A binder at this site had to satisfy a mostly helical surface on which acidic side chains lie among aromatic rings and glycines. The carboxylates call for polar partners, while the rings and the shallow spots over the glycines call for close nonpolar packing. The target was the uncharacterized rice protein Os08g0218700/LOC_Os08g12160 (Oryza sativa subsp. japonica), and the binder was an antibody Fv.

Target sequence: AKEEKPVVVLPPAAAPGEAPSADAAAFVRSCCDTALQADRDGSSFCYYHLLPYAAFFEGNQVKVAEVAATILSTNLWVYVDQLRKVQGGAGKGDPNLNACVDDFSVAAGENITREALQSLGRLAAAGNGKRSKEDLENAQKWIKGVEKPYNGGIGKASGCEIGYLFTYSDDLPAQKTLGYTFDTASSLINHIKL

Starting Fv: VH: EVQLVQSGAEVKKPGASVKVSCKASGYTFTEYYIHWVRQAPGQGLEWIGWINPNSGATYYNEKFQGRATLTADTSTSTAYLELSSLRSEDTAVYYCARHSSIQVKYFDYWGQGTLVTVSS VL: DIVMTQSPDSLAVSLGERATINCKSSKSVLDSELNKNYLAWYQQKPGQPPKLLIHWASKYESGVPDRFSGSGSGTDFTLTISSLQAEDVAVYYCQQYVYIPTFGQGTKVEIK

Backbone model:
């Protein structure tokens, strides 16, 4: 069987020096504040990083979630590549790093990622009241799969303790960005109205 | 709303152990690391280590490796620091603190502190 | 380890005057991809635990008076109290949180 990579296509970001319309910027702010209201750092990250795409959203909250999910999938791919590089070098033989490579590689699985992004695309294209519960559940299932390596613990099957990876932090620059992009995508997906 | 409430002051002799508790309320205990920080009289803040209450994973400052033990009891939402082989230099106020999120480790909530006095 | 160095160690300021506290890190705490500085400021009054004032170098916590401001980037950071009040007598700590947290040695602020 051949390996498939997720097709990651972001809409064009605003050109340097181009500001989004006030209405488009306000919509991004509203989506981020609503989804991340209890987390001011997360809401600020959401706004700052999605604002360049504001013209694409056209008042559609699902397009905001779709772009956020696409950014997450890209960052997850980058992070897995960084983990594998450390595993072959400075982290050779580290059992926690090995578990993290395994767990995040599963989370970055090309088929489940592609299916989730396709489900978000269908949700974005559907009219109000016609959005599929199954498509939302597919996207949410993917988000829970990405979450799993972060939440090793009592009663859950995860071998990766992400807190132990700090010794490689110079070699894992995507780690902090991944967390914020995960929180953004997860919160936006979970606020989609059918 | 978020509160970290620590056990009371302790007086110990050199060579003994102490166990300080930190009871969390107002949030989901297993979603945040608990850090332990101490402050000797007239001195600054010294980080001891963290525990992930979800997994039980711990990490220690090398200075405390082998003497500090961090545990958590999710049924009571309580974190514990045990410090063994106490010396007079271990006299300090011991704080628990919650990190702000999984990704970043500034401390948005602190316990009130527990004075541990080690004297002969 | 990233070493955090504060200056001055102690500062006496008249009520209503400006207090300025500097913090320098041995290594940049700027994440250029996020455009964020992993730096926090804490206030510790006598007999109390530290209280978070500022994170991301310049972002206020809820309830922090607007006379407090944080600035700087990379390795050099400043906490400013624009008009010192009696309740601001405390020790102030900077802290980096790139990975293993480390604190500055503290700056004691007193009324002159």

All structures and effects on binding were a prediction model's estimates, and none was measured. Numbering runs sequentially along each chain, without an antibody scheme.

Introducing phenylalanine in place of heavy-chain Tyr59 and arginine in place of light-chain Trp56 was predicted to lower binding sharply. In the starting design, the tyrosine lay against target Tyr164 and Phe166, while the tryptophan hydrogen-bonded to target Asp41 and touched Tyr180. The candidate could not be placed reliably on the target, so its contacts offered no explanation, and neither change could be blamed alone. The start remained the parent, the design on which the next candidate was built.

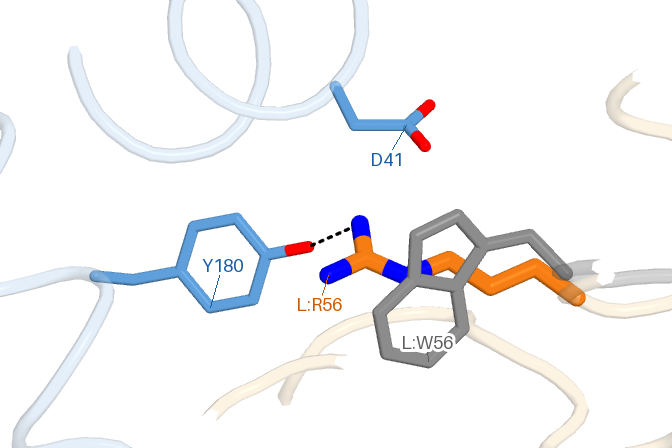
Arginine in place of light-chain Trp56 near target Asp41 and Tyr180, with the parent overlaid on the new pose, the old side chain gray, the new one orange and target residues blue. Here and below, any dashes link polar atoms that lie close in one sampled model; some don't hold up in repeat predictions, and the text doesn't count them.

Leucine in place of heavy-chain Lys105, together with asparagine in place of light-chain Trp56, seemed to help predicted binding greatly. The lysine had made no lasting contact, and the leucine only grazed target Phe166. The asparagine gave up the tryptophan's contacts with target Asp41 and Tyr180. Elsewhere, heavy-chain Asn54 and Ile102 settled against target Asn151 and Tyr150, respectively, and the backbone of heavy-chain Gln103 hydrogen-bonded to target Lys176. Shedding a charge or a bulky ring may have let the loops seat better, though the two effects could not be separated. This candidate became the parent.

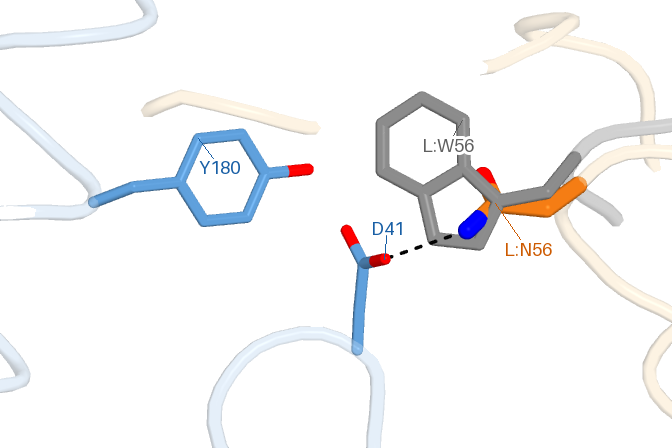
Asparagine in place of light-chain Trp56, with target Asp41 and Tyr180.

Per the model, lysine in place of light-chain Asn56 probably left recognition of the target intact. Where the asparagine had no stable partner, the lysine formed a salt bridge with target Asp41. The cost of desolvating the charges, or the packing lost along the heavy chain, may have offset that gain. The parent was kept.

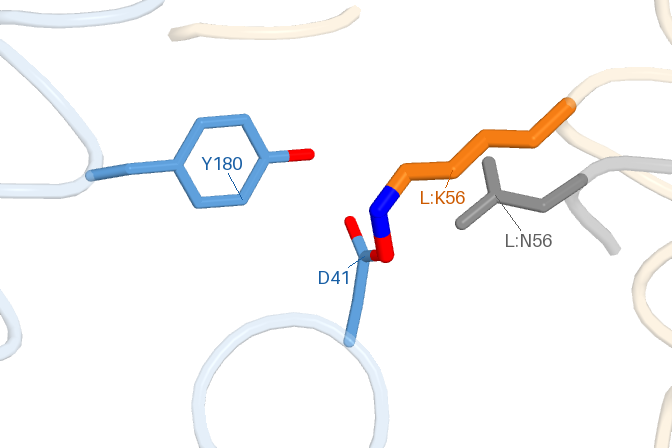
Lysine in place of light-chain Asn56, with target Asp41 and Tyr180.

The computed guess was that leucine in place of heavy-chain Gln103 left binding about unchanged. The glutamine had hydrogen-bonded to target Asp183 and the Gly179 backbone and rested against Tyr180. Leucine kept the backbone bond to target Lys176 but turned toward target Tyr150, Ile162, Phe166 and Gln175. This looked like an even trade of polar bonds for nonpolar contact, and it was not carried forward.

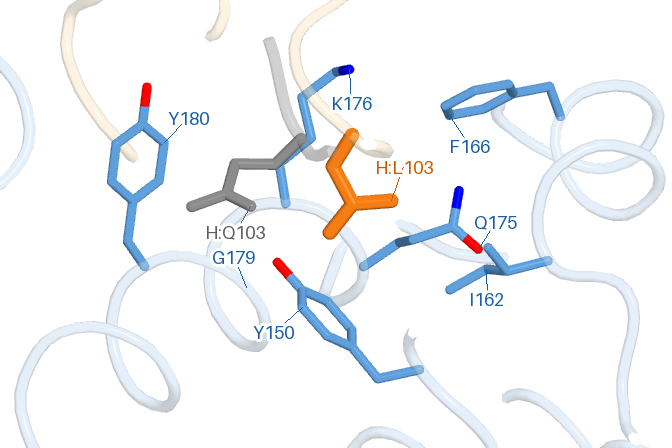
Leucine in place of heavy-chain Gln103, with target Tyr150, Ile162, Phe166, Gln175, Lys176, Gly179 and Tyr180.

Phenylalanine in place of heavy-chain Gln103 was evaluated next, and was predicted to bind slightly more strongly than the parent. It too lost the glutamine's side-chain hydrogen bonds, lying instead against target Tyr150, Ile162, Gln175, Lys176 and Gly179. Heavy-chain Leu105 also closed in on target Phe166. A broad ring may have filled this space a little better than glutamine or leucine. The candidate became the parent.

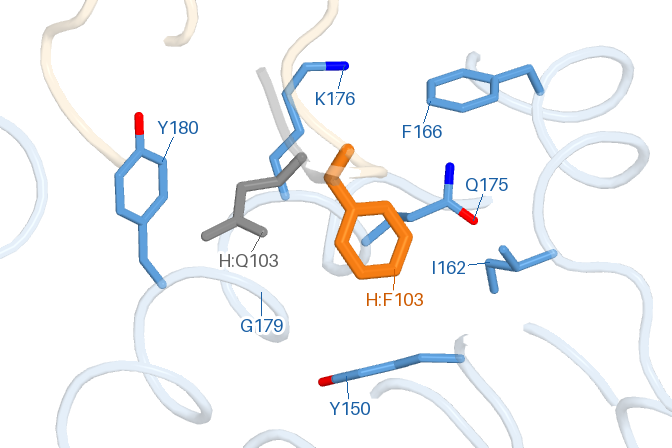
Phenylalanine in place of heavy-chain Gln103, with target Tyr150, Ile162, Phe166, Gln175, Lys176, Gly179 and Tyr180.

Introducing tryptophan in place of heavy-chain Asn54 was expected to leave binding much as it was. The asparagine had hydrogen-bonded to the target backbone at Asn151 and Gly153. The indole bonded to that backbone at Ile154 instead and lay over target Gly155 and Lys156. This loop apparently offered more than one way to accept a hydrogen bond. The parent stayed.

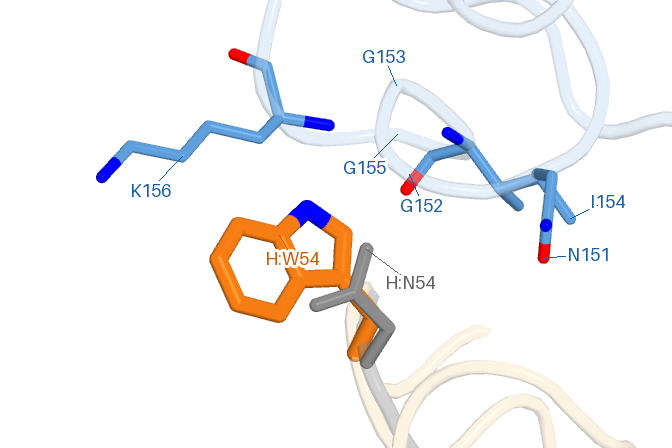
Tryptophan in place of heavy-chain Asn54, with target residues Asn151 through Lys156.

Tyrosine in place of heavy-chain Asn52, paired with glutamine in place of light-chain Tyr97, seemed to hurt predicted binding badly. In the parent, the asparagine hydrogen-bonded to target Glu161, and the light-chain tyrosine just brushed target Lys176. No trustworthy complex emerged for the candidate, which was dropped. Crowding near target Glu161 was one possible cause, but the light-chain change could also have been responsible.

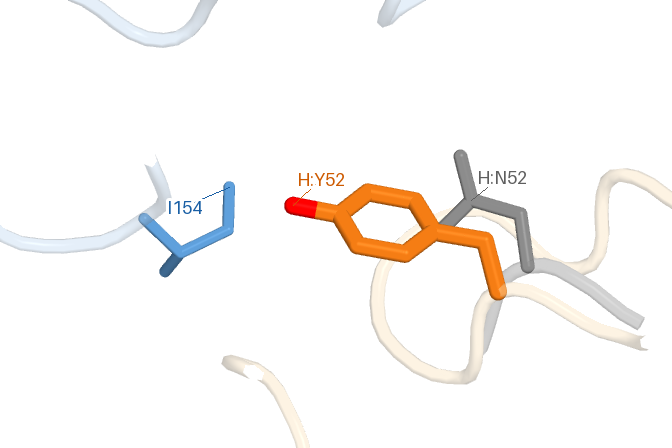
Tyrosine in place of heavy-chain Asn52, with target Ile154 and the parent overlaid on the new pose.

Per the model, tyrosine in place of light-chain Lys36 probably impaired recognition of the target. The lysine had both formed a salt bridge with target Asp41 and lain against Tyr180. Tyrosine touched and hydrogen-bonded to the aspartate, but supplied neither the charge nor the ring contact. Heavy-chain Val104 also left target Tyr180, and new heavy-chain packing on target Ile154 apparently did not compensate. The parent was retained.

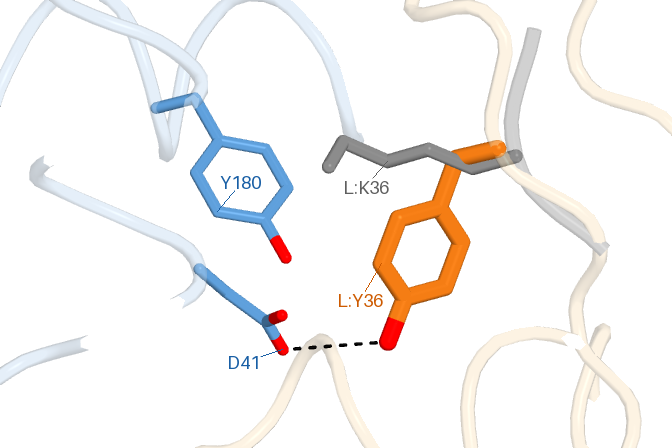
Tyrosine in place of light-chain Lys36, with target Asp41 and Tyr180.

The model's guess was that asparagine in place of heavy-chain Ala57, with glutamate in place of light-chain Val98, left binding essentially unchanged. The asparagine gained a hydrogen bond to target Glu161 but lost the alanine's contact with target Tyr164. The glutamate preserved the backbone bond to target Lys176 and added a salt bridge to it. The changes may each have been neutral or may have cancelled, and neither was kept.

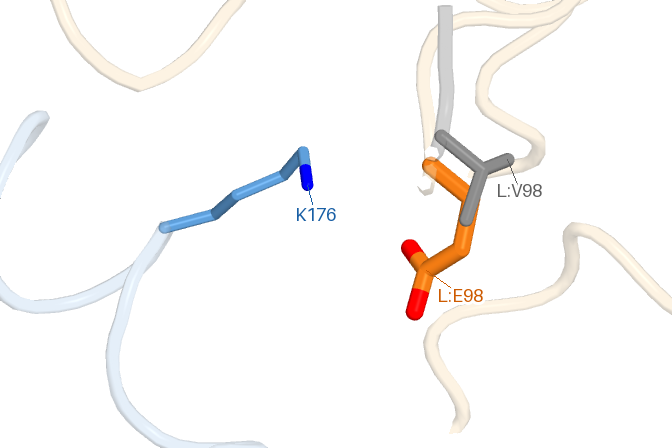
Glutamate in place of light-chain Val98, with target Lys176.

A candidate with methionine in place of both light-chain Lys36 and light-chain Val98 was evaluated, and was computed to bind about as strongly as the parent. The first methionine lost the salt bridge to target Asp41, but stayed against target Tyr180 and reached Phe45. The second kept the backbone bond to target Lys176. Set beside the tyrosine result, this suggested that a flexible chain touching target Tyr180 mattered more than charge at light-chain position 36, although the paired change left that uncertain. The parent stayed.

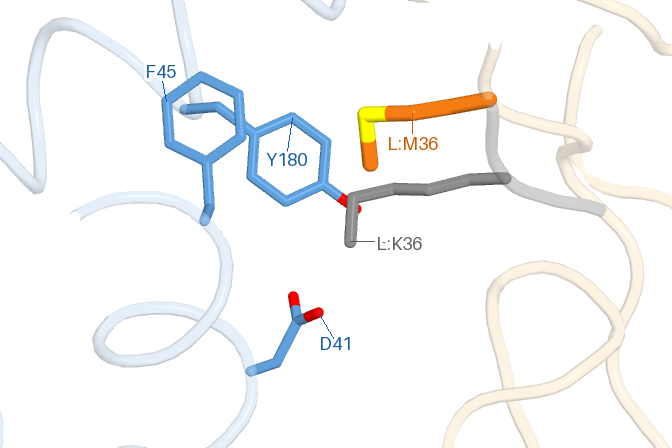
Methionine in place of light-chain Lys36, with target Asp41, Phe45 and Tyr180.

Introducing histidine in place of heavy-chain Asn52 was predicted to raise binding. Histidine preserved the asparagine's hydrogen bond and packing with target Glu161 and also reached target Asn151. Nearby, heavy-chain Ser55 came against target Gly152, although heavy-chain Phe103 drew away from target Ile162 and Gln175. The compact imidazole probably added contact surface while still satisfying the carboxylate. This candidate became the parent.

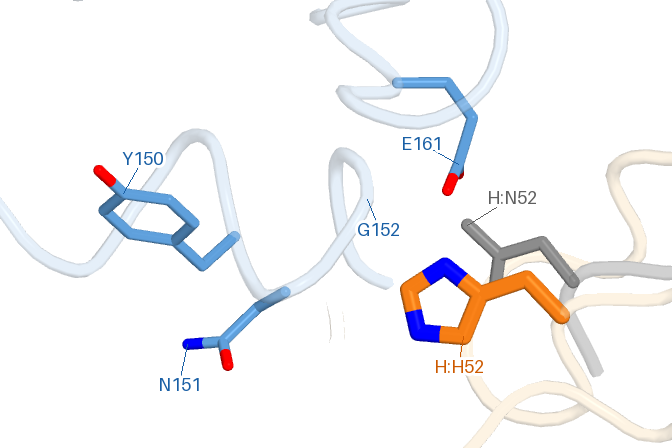
Histidine in place of heavy-chain Asn52, with target Tyr150, Asn151, Gly152 and Glu161.

Alanine in place of heavy-chain Ile102 seemed to hurt modelled binding severely. The isoleucine had rested on target Tyr150, whereas alanine made no persistent contact. The interface shifted elsewhere too: light-chain Tyr99 lost its hydrogen bond to target Asp170, while light-chain Glu33 met target His49 and Thr177. The isoleucine's nonpolar bulk probably helped seat the third heavy-chain loop. The change was discarded.

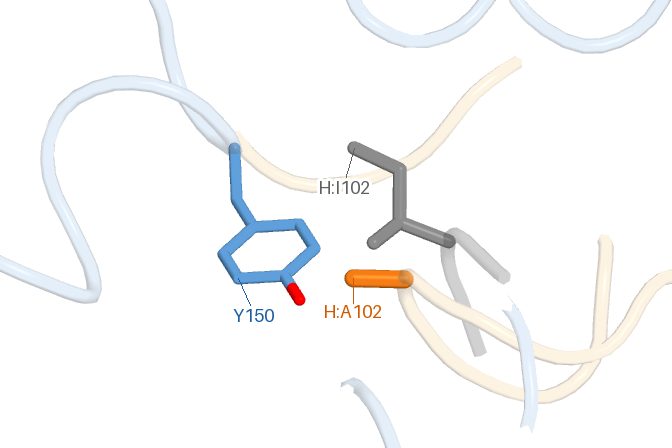
Alanine in place of heavy-chain Ile102, with target Tyr150.

Per the model, tyrosine in place of light-chain Lys27 probably impaired recognition of the target by a wide margin. The lysine had formed a salt bridge with target Asp170, which a neutral ring cannot reproduce. That loss was a plausible cause, but the candidate's placement was too uncertain to show what the tyrosine did. The parent was kept.

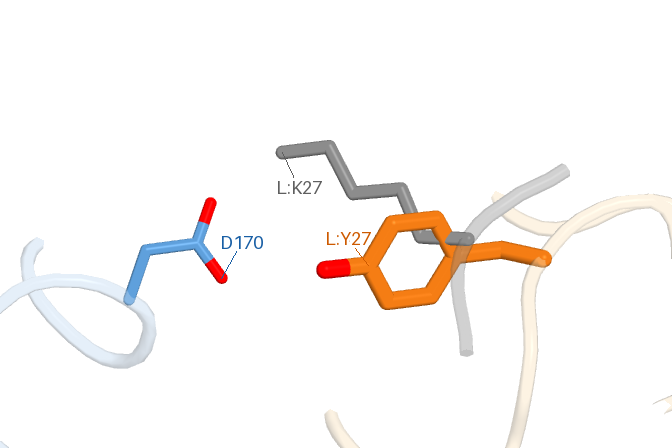
Tyrosine in place of light-chain Lys27, with target Asp170.

The computed guess for isoleucine in place of heavy-chain Ala57 was that binding stayed about the same. Isoleucine touched the same target residues as alanine, Glu161 and Tyr164, while heavy-chain Trp50 lost contact with the latter. The extra bulk seemed only to redistribute packing, and new light-chain contacts with target Thr177 and Arg40 brought no evident benefit. The change was not adopted.

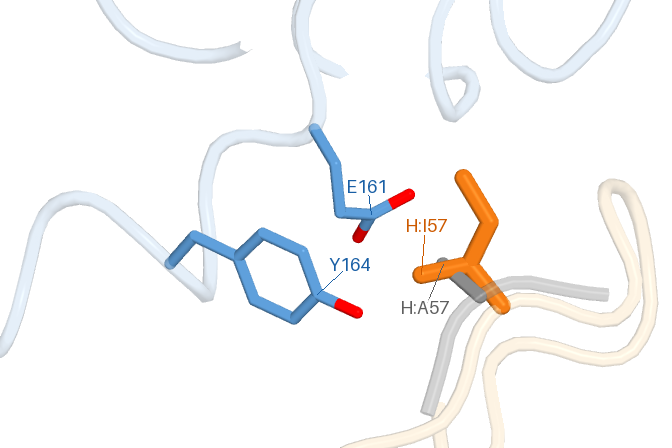
Isoleucine in place of heavy-chain Ala57, with target Glu161 and Tyr164.

The best design overall carried histidine in place of heavy-chain Asn52, phenylalanine in place of heavy-chain Gln103, leucine in place of heavy-chain Lys105 and asparagine in place of light-chain Trp56. It was predicted to bind far better than the start, with a confidently modelled interface. In that complex, heavy-chain Phe103 lay against target Gly179, Tyr180 and Asp183, and light-chain Asn56 hydrogen-bonded to target Asp41.

Final Fv: VH: EVQLVQSGAEVKKPGASVKVSCKASGYTFTEYYIHWVRQAPGQGLEWIGWIHPNSGATYYNEKFQGRATLTADTSTSTAYLELSSLRSEDTAVYYCARHSSIFVLYFDYWGQGTLVTVSS VL: DIVMTQSPDSLAVSLGERATINCKSSKSVLDSELNKNYLAWYQQKPGQPPKLLIHNASKYESGVPDRFSGSGSGTDFTLTISSLQAEDVAVYYCQQYVYIPTFGQGTKVEIK

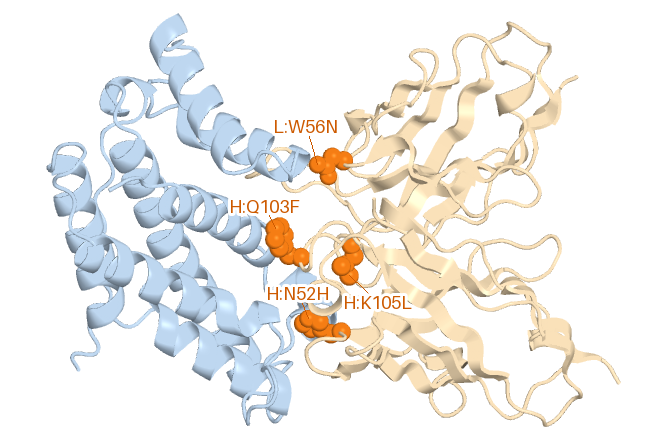
The whole final complex, with the target pale blue, the binder pale orange and the side chains that differ from the start as orange spheres.

The predictions favored hydrogen-bond donors around target Glu161, supplied by heavy-chain Tyr33, His52 and Ser55, with histidine preferred to asparagine at position 52. Heavy-chain Trp50 and Tyr59 covered target Tyr164, though neither was tested alone. Heavy-chain positions 102 to 105 formed a nonpolar stretch facing target Tyr150, Tyr180 and Phe166, where isoleucine far outranked alanine at 102 and phenylalanine had a slight edge at 103. On the light chain, the predictions favored lysine at 27 opposite target Asp170, a long flexible side chain at 36 beside target Tyr180, and either asparagine or lysine at 56. Heavy-chain positions 54 and 57 and light-chain position 98 tolerated the changes tried, and candidates with added salt bridges showed no net gain. The changes to avoid were alanine at heavy-chain 102, tyrosine at light-chain 27 or 36, and two pairings: heavy-chain Phe59 with light-chain Arg56, and heavy-chain Tyr52 with light-chain Gln97.